Q: The target is a DUF1893 domain-containing protein from the Parcubacteria group: MDLQYFVDKKLTFVLIKRNRVIYKSKKQRLAPLLFCLGKYKAQMRGATVFDKVVGRAAALLLVYGGVKKVMAPLISRGALAILKRGGAEVEYGERVENILNRLGDDLCSMEKLSQGKNAFKFAKIMKIRYNISRRKDSSRLAKIIKGQESADFYLIGSKIWLKAEVAK

The starting binder is a nanobody, numbered sequentially along its chain: EVQLVESGGGLVQPGGSLRLSCAASGYSIFYYTVGWYRQAPGKGREFVAAIRILGGTYYADSVKGRFTISRDNSKNTVYLQMNSLRAEDTAVYYCAAERVSDEDTEYWGQGTQVTVSS

Predicted complex (target, then binder):
Amino acid sequence: MDLQYFVDKKLTFVLIKRNRVIYKSKKQRLAPLLFCLGKYKAQMRGATVFDKVVGRAAALLLVYGGVKKVMAPLISRGALAILKRGGAEVEYGERVENILNRLGDDLCSMEKLSQGKNAFKFAKIMKIRYNISRRKDSSRLAKIIKGQESADFYLIGSKIWLKAEVAK
Amino acid sequence: EVQLVESGGGLVQPGGSLRLSCAASGYSIFYYTVGWYRQAPGKGREFVAAIRILGGTYYADSVKGRFTISRDNSKNTVYLQMNSLRAEDTAVYYCAAERVSDEDTEYWGQGTQVTVSS
Repeated sequence: MDLQYFVDKKLTFVLIKRNRVIYKSKKQRLAPLLFCLGKYKAQMRGATVFDKVVGRAAALLLVYGGVKKVMAPLISRGALAILKRGGAEVEYGERVENILNRLGDDLCSMEKLSQGKNAFKFAKIMKIRYNISRRKDSSRLAKIIKGQESADFYLIGSKIWLKAEVAK
Repeated sequence: EVQLVESGGGLVQPGGSLRLSCAASGYSIFYYTVGWYRQAPGKGREFVAAIRILGGTYYADSVKGRFTISRDNSKNTVYLQMNSLRAEDTAVYYCAAERVSDEDTEYWGQGTQVTVSS
């Protein structure tokens, strides 16, 4: 699998270990990565990950997961630095300065949240936030349990909706 | 090294349509932002349209709503569909492939003539 195939199939995340696809998703944002850090933590060490858009938030989580190689159609300058410092090989299509919100005028909420944090601290924060978002609606929880590969974060009582949106 | 060849230009009446092709060889066009530029006689080169690797498109105001850029990575080709052509669209059209990386690269085609005339 290469970057062209990944983009052409409209995938957003793929985890590969020893030339086997462990997990793939078309779900947006950080949900596939967070799911894999929970369910496939052992397999992520030394793995290759394809991730459609890699900002600082994704890079910190990928370093925490011990990923060996990252394939990213779109990566930010800060994310590239984090991955290289973390020892990961990186192949990318386009490097941008920042990952912005949908309006293109500000950093997305996950980029803001990741500032000033190392990979371990950020992964702990995101595990807590992810676990909170999964507990609130039994019908939504049942959908997640039925093996939906990533969760769309949505409003669970007015406070839990995560807008981890990636500007294009 | 990427080589770009434009085709599809020609003579067309006002209101007509043309589809330009920018065929790449030597390397995959996937890794590049591809743009179309045009140059009318006696004028500077002007931006027309661009498409990024994830599909984002950008257009000059003068062509918005009339021109559509698209990308087919399996054919290693980028297209410019030009509709509702006007006399002021007469120019040589160039495609350019750019990759912003640690070592920036930029390649240009040789151009294809578009003439809009009664």

A: All structures and binding outcomes here are computed, and none has been tested experimentally.

Q: Is the target predicted to be bound less tightly with isoleucine in place of Arg99 and proline in place of Asp102, both in the binder's CDR3?

A: Yes, less tightly, as modelled. Arg99 hydrogen-bonds to the backbone of target Tyr92, as does Asp102, which also forms salt bridges with target Lys84 and Arg95. The mutant has no reliable pose, plausibly because neither replacement offers a charge or a polar side chain.

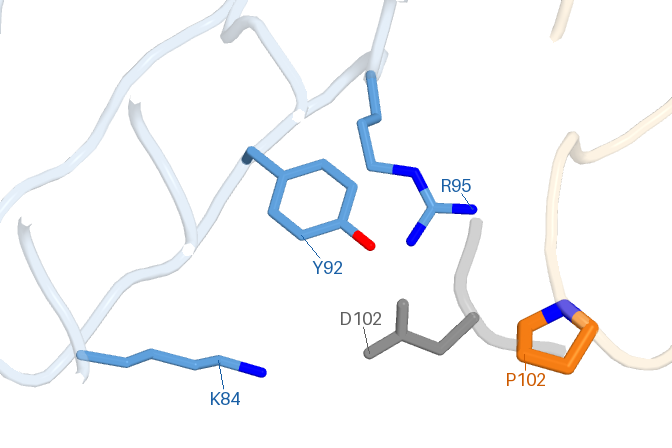
Proline in place of Asp102 near target Lys84, Tyr92 and Arg95, with the old side chain gray, the new one orange and target residues blue. These views use one predicted model apiece and draw its polar contacts as dashes; the text follows the consensus of the predictions, so the two can differ.

Q: With phenylalanine in place of Arg99 and glycine in place of Ser101, would predicted binding be weaker or stronger?

A: Weaker, by prediction. Ser101 rests against target Tyr92 and makes a backbone hydrogen bond with Arg95. Glycine may loosen the loop, while phenylalanine cannot supply arginine's hydrogen bond. No dependable pose emerges, and either mutation could be responsible.

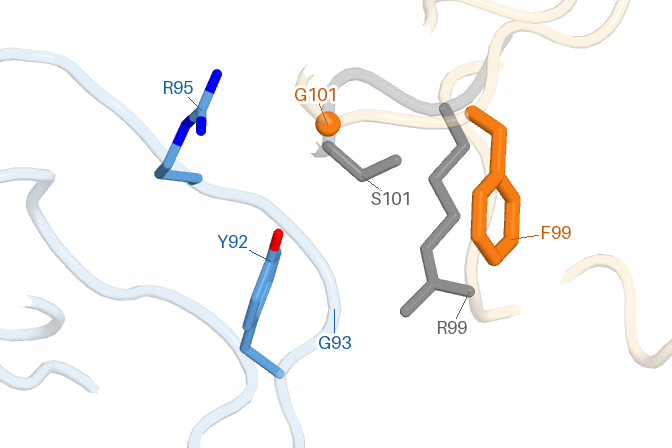
Phenylalanine at 99 and glycine at 101, overlaid on the earlier pose near target Tyr92, Gly93 and Arg95.

Q: Assess whether tyrosine in place of Ile53, in CDR2, damages predicted binding.

A: It does; predicted binding suffers. Ile53 sits against target Pro73 and Gly93. The mutant's placement is uncertain, perhaps because a large ring fits poorly so close to the target's backbone.

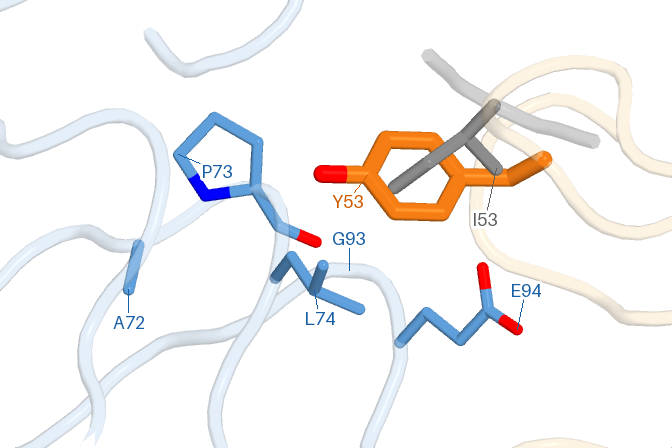
Tyrosine in place of Ile53 near target Pro73, Gly93 and Glu94.

Q: What do phenylalanine in place of Tyr31, in CDR1, and glycine in place of Arg99 do to computed affinity?

A: They lower it, by prediction. Tyr31 only grazes target Leu3 and the stretch from Glu91 to Gly93. The mutant lacks both its hydroxyl and the arginine that bonds to target Tyr92, and no convincing pose remains to separate the effects.

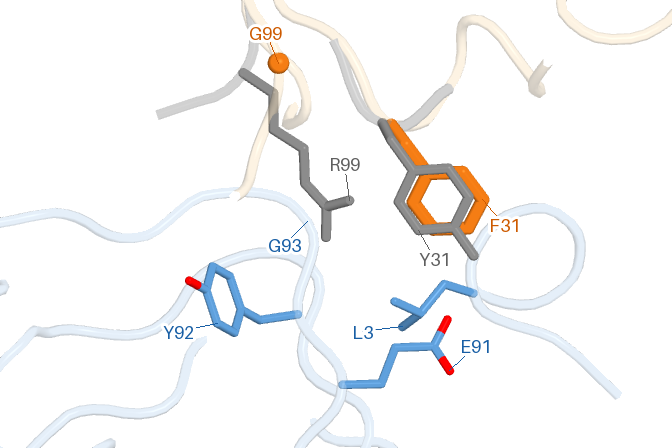
Phenylalanine at 31 and glycine at 99, overlaid on the earlier pose near target Leu3, Glu91, Tyr92 and Gly93.

Q: Say whether isoleucine in place of Phe30, in CDR1, raises modelled binding.

A: It doesn't; it is predicted to lower it. Phe30 lies on Leu3, Gln4 and Val7 of a target helix. Isoleucine gives no reliable pose, suggesting that this patch needs the ring's shape as well as its hydrophobicity.

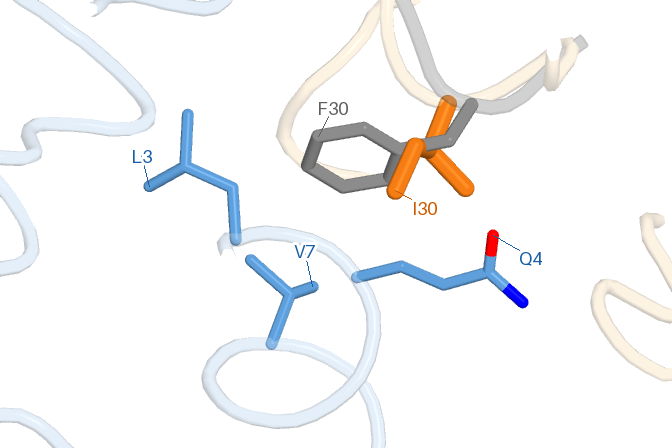
Isoleucine in place of Phe30, overlaid on the earlier pose near target Leu3, Gln4 and Val7.

Q: Is the target expected to be bound less tightly with proline in place of Ile53 and phenylalanine in place of Arg99?

A: Yes, less tightly in the prediction, with no settled pose. Proline may distort CDR2 where it meets target Pro73 and Gly93, and phenylalanine again removes the side chain that bonds to target Tyr92. The starting binder remains the working design.

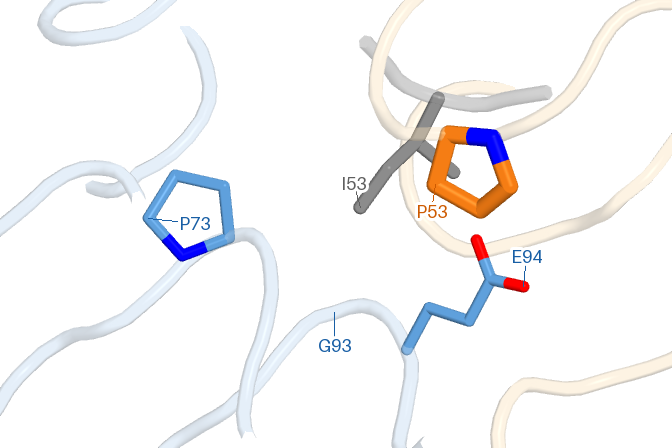
Proline in place of Ile53, overlaid on the earlier pose near target Pro73, Gly93 and Glu94.

Q: With valine in place of Glu98, in CDR3, is the mutant predicted to bind weaker than the working design, or stronger?

A: Much stronger, by prediction, and it becomes the working design. Neither side chain touches the target consistently, so direct contacts don't explain the gain. The binder shifts position, and removing a charge at the base of the loop may allow it to sit better.

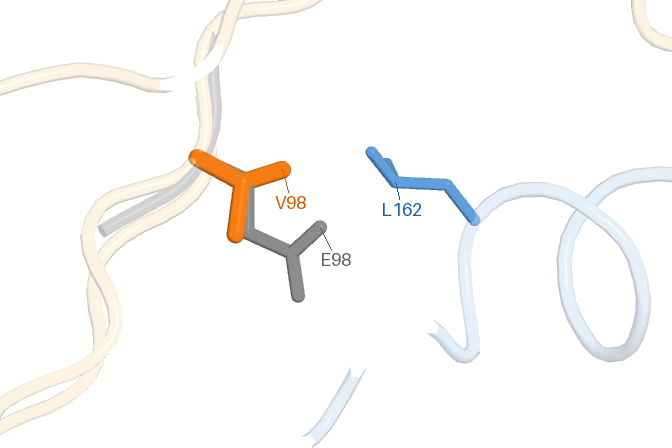
Valine in place of Glu98 near target Leu162, with the two binders superimposed.

Q: Assess whether methionine in place of Tyr31 and glycine in place of Ser101 damage predicted binding.

A: They do; modelled binding suffers. In the current pose, Tyr31 hydrogen-bonds to target Glu91, whereas methionine simply leans on Gly93. Glycine keeps the backbone bond with target Arg95 but loses serine's packing against Tyr92. Either loss could matter.

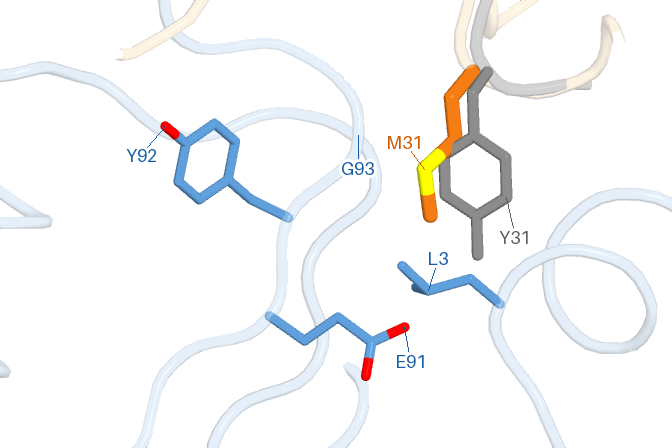
Methionine in place of Tyr31 near target Leu3, Glu91, Tyr92 and Gly93.

Q: What do arginine in place of Tyr31 and glutamate in place of Asp102 do to computed affinity?

A: They are predicted to lower it. Arginine trades the hydrogen bond to target Glu91 for packing and a salt bridge there. Glutamate keeps the backbone bond with target Tyr92, moves its salt bridge from Arg95 to Lys84 and reaches Leu80. These contacts look reasonable and don't explain the decline.

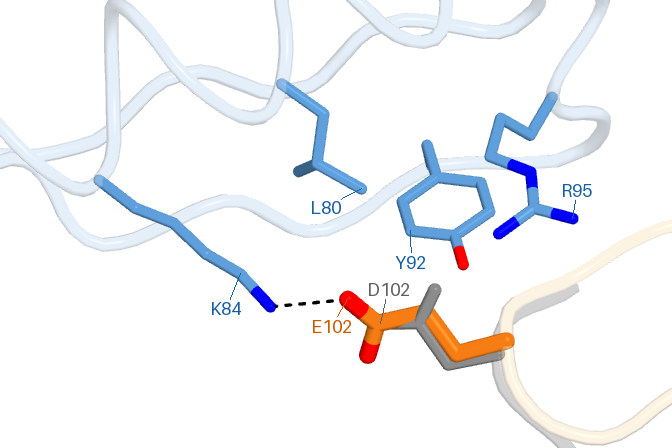
Glutamate in place of Asp102 near target Leu80, Lys84, Tyr92 and Arg95.

Q: Say whether valine in place of Thr33, in CDR1, raises modelled binding.

A: It does in the prediction, and this mutation is carried forward. Threonine only brushes target Glu94 and Leu162, while valine packs against Glu94 and Trp161. Swapping a hydroxyl for a methyl probably suits the tryptophan's nonpolar face. The pose shifts too: binder Val98 meets target Ile160, and binder Ile53 leaves target Pro73 and gains a backbone hydrogen bond with Glu94.

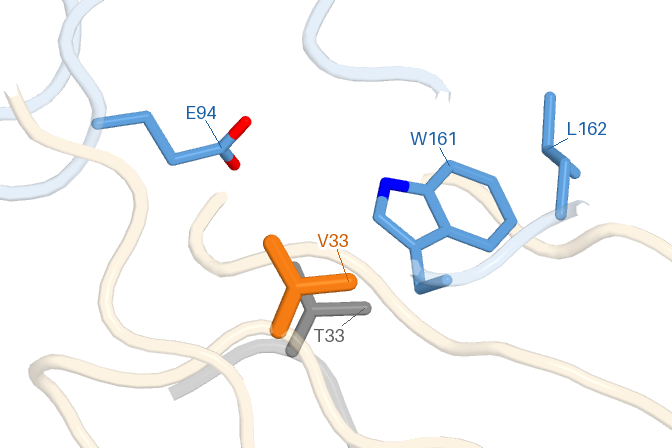
Valine in place of Thr33 near target Glu94, Trp161 and Leu162.

Q: Is the target predicted to be bound less tightly with glutamate in place of Val100, in CDR3?

A: Yes, far less tightly, as modelled. Val100 packs on target Glu94 and pairs backbone to backbone with Arg95. Glutamate gains packing and a salt bridge with Arg95 but loses that pairing. The binder moves, breaking its hydrogen bonds from Ile53 to target Glu94 and from Arg99 to target Tyr92 and Gly93. The salt bridge seems poor compensation for this network.

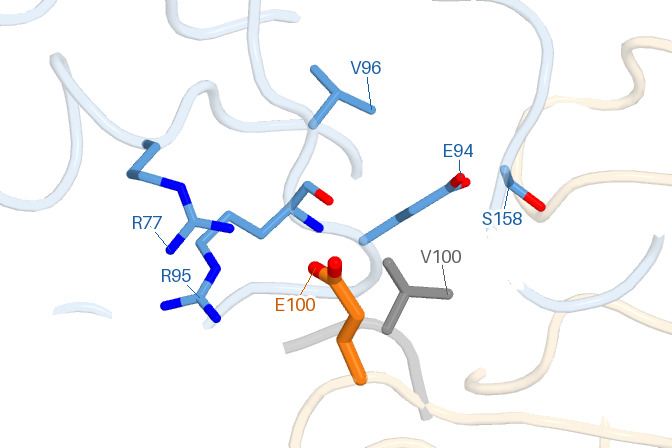
Glutamate in place of Val100 near target Glu94, Arg95 and Val96.

Q: With tyrosine in place of Phe30, is the mutant expected to bind weaker or stronger?

A: Much weaker, in the prediction. Only a hydroxyl is added, yet the packing on target Leu3, Gln4 and Val7 gives way to an uncertain pose. Taken with the isoleucine mutant, this suggests a snug site for a nonpolar ring.

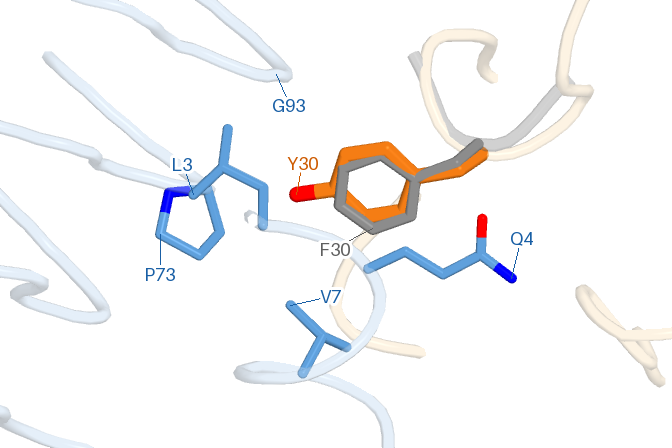
Tyrosine in place of Phe30 near target Leu3, Gln4, Val7 and Pro73.

Q: Assess whether glutamine in place of Gly56, in CDR2, and glutamate in place of Asp102 damage computed binding.

A: They don't; predicted binding improves, and both join the working design. Gly56 has no lasting contact, and glutamine just skims target Tyr154 and Leu155. The longer acid at 102 exchanges target Arg95 for a salt bridge with Lys84 and packing on Leu80. The pose shifts, bringing the binder's framework Tyr37 against target Glu165. Neither mutation earns the credit alone, especially as the same glutamate appears in an earlier, less favorable pair.

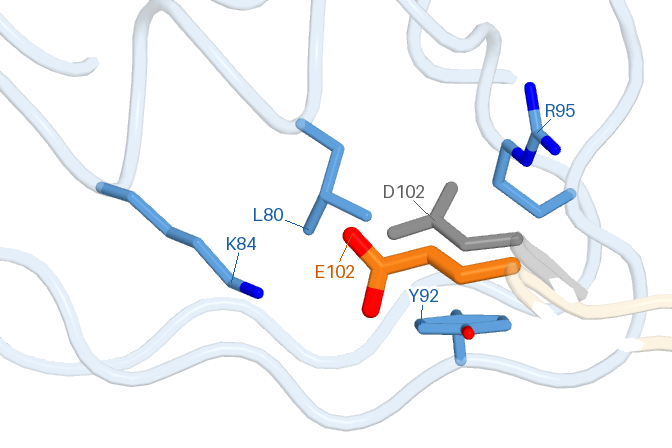
Glutamate in place of Asp102 near target Leu80, Lys84, Tyr92 and Arg95.

Q: What does threonine in place of Ile53 do to modelled affinity?

A: It lowers the predicted affinity. Threonine keeps the packing and backbone bond with target Glu94 and adds another hydrogen bond to it. However, it loses target Gly93, and binder Tyr37 leaves target Glu165. Nonpolar coverage appears more valuable here than an extra polar contact.

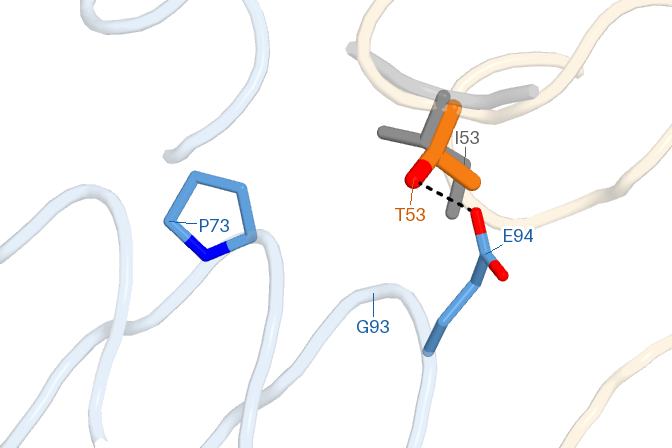
Threonine in place of Ile53 near target Pro73, Gly93 and Glu94.

Q: Say whether leucine in place of Ile53 raises predicted binding.

A: It doesn't; computed binding drops. Leucine still covers target Gly93 and Glu94, but the backbone hydrogen bond disappears. Binder Arg52 also stops packing on target Glu94, and binder Tyr37 on target Glu165. Isoleucine's branching next to the backbone may help hold CDR2 in place.

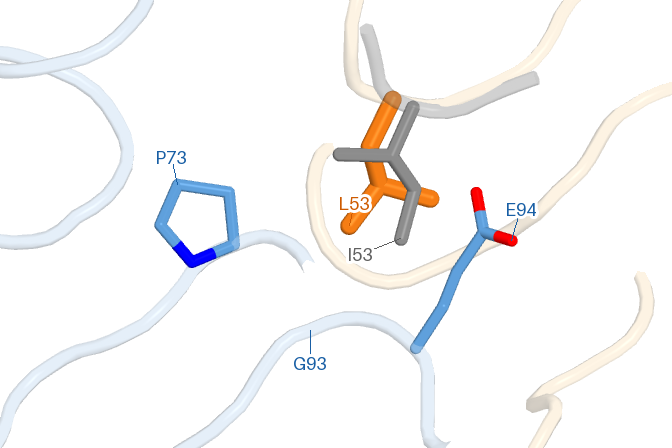
Leucine in place of Ile53 near target Pro73, Gly93 and Glu94.

Q: Is the target expected to be bound less tightly with alanine in place of Arg52, in CDR2, and asparagine in place of Arg99?

A: Yes, far less tightly by prediction, with no trustworthy pose. Arg52 packs against target Glu94 and forms a salt bridge with it, while Arg99 bonds to the backbone of target Tyr92 and Gly93. Both replacements are uncharged and probably too short for these roles.

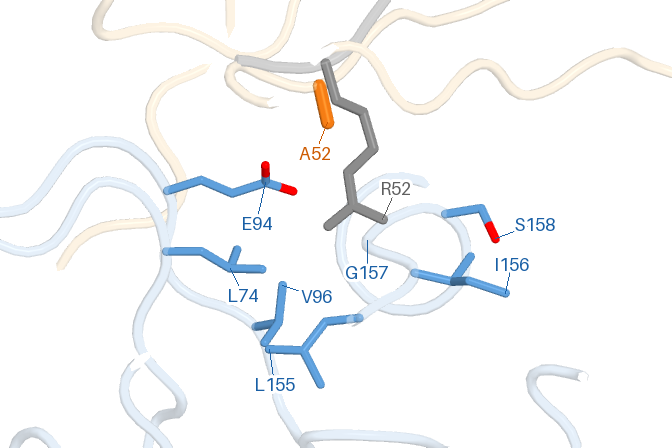
Alanine in place of Arg52 near target Leu74, Glu94, Val96 and Leu155.

Q: With isoleucine in place of Val33 and glycine in place of Arg99, would predicted binding be weaker or stronger?

A: Much weaker, as modelled, and the pose is unresolved. Isoleucine might crowd valine's spot against target Glu94 and Trp161, but losing arginine's bonds to target Tyr92 and Gly93 could be enough by itself.

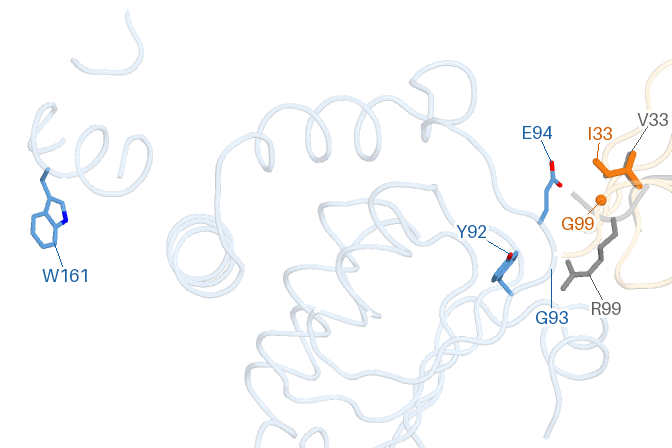
Isoleucine at 33 and glycine at 99 near target Tyr92, Gly93, Glu94 and Trp161.

Q: Which design ranks highest overall?

A: The one with valine in place of both Thr33 and Glu98, glutamine in place of Gly56 and glutamate in place of Asp102. It is predicted to bind far better than the start, with moderate confidence in its interface.

Its sequence is: EVQLVESGGGLVQPGGSLRLSCAASGYSIFYYVVGWYRQAPGKGREFVAAIRILGQTYYADSVKGRFTISRDNSKNTVYLQMNSLRAEDTAVYYCAAVRVSEEDTEYWGQGTQVTVSS

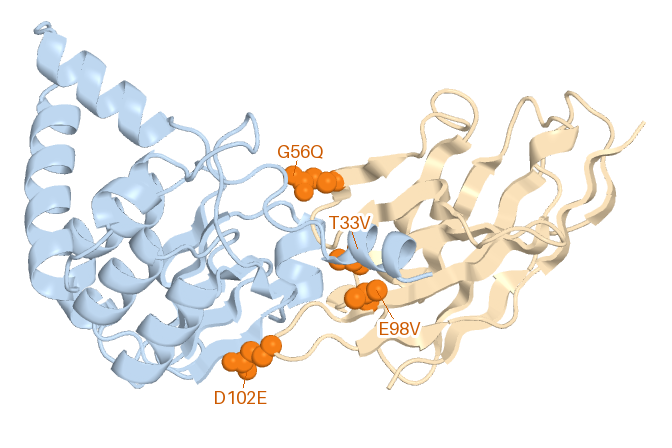
The whole final complex, with the target pale blue, the binder pale orange and the side chains that differ from the start as orange spheres.

Q: What does this target want from a binder?

A: The predictions favor a binder anchored along the target's Glu91 to Arg95 stretch. Binder Tyr31 bonds to its Glu91, Arg52 pairs with its Glu94, and Ile53, Arg99 and Val100 secure its backbone, with Ser101 resting on its Tyr92. Every mutant lacking Arg99 fares worse, although each carries a second mutation.

Around that stretch, they favor phenylalanine at binder position 30 against the target's Leu3 to Val7 helix, valine at 33 against target Trp161, valine over glutamate at 98, and an acid at 102 within reach of target Lys84 or Arg95. Binder Leu54 covers target Val7, Pro73 and Leu74, and framework Tyr37 and Phe47 meet target Trp161 and Glu165, though these three binder positions go untested.

They argue against a hydroxyl or a branched side chain at 30, against even close substitutes for Ile53, and against an acid at 100, where a new salt bridge comes at the expense of backbone hydrogen bonds.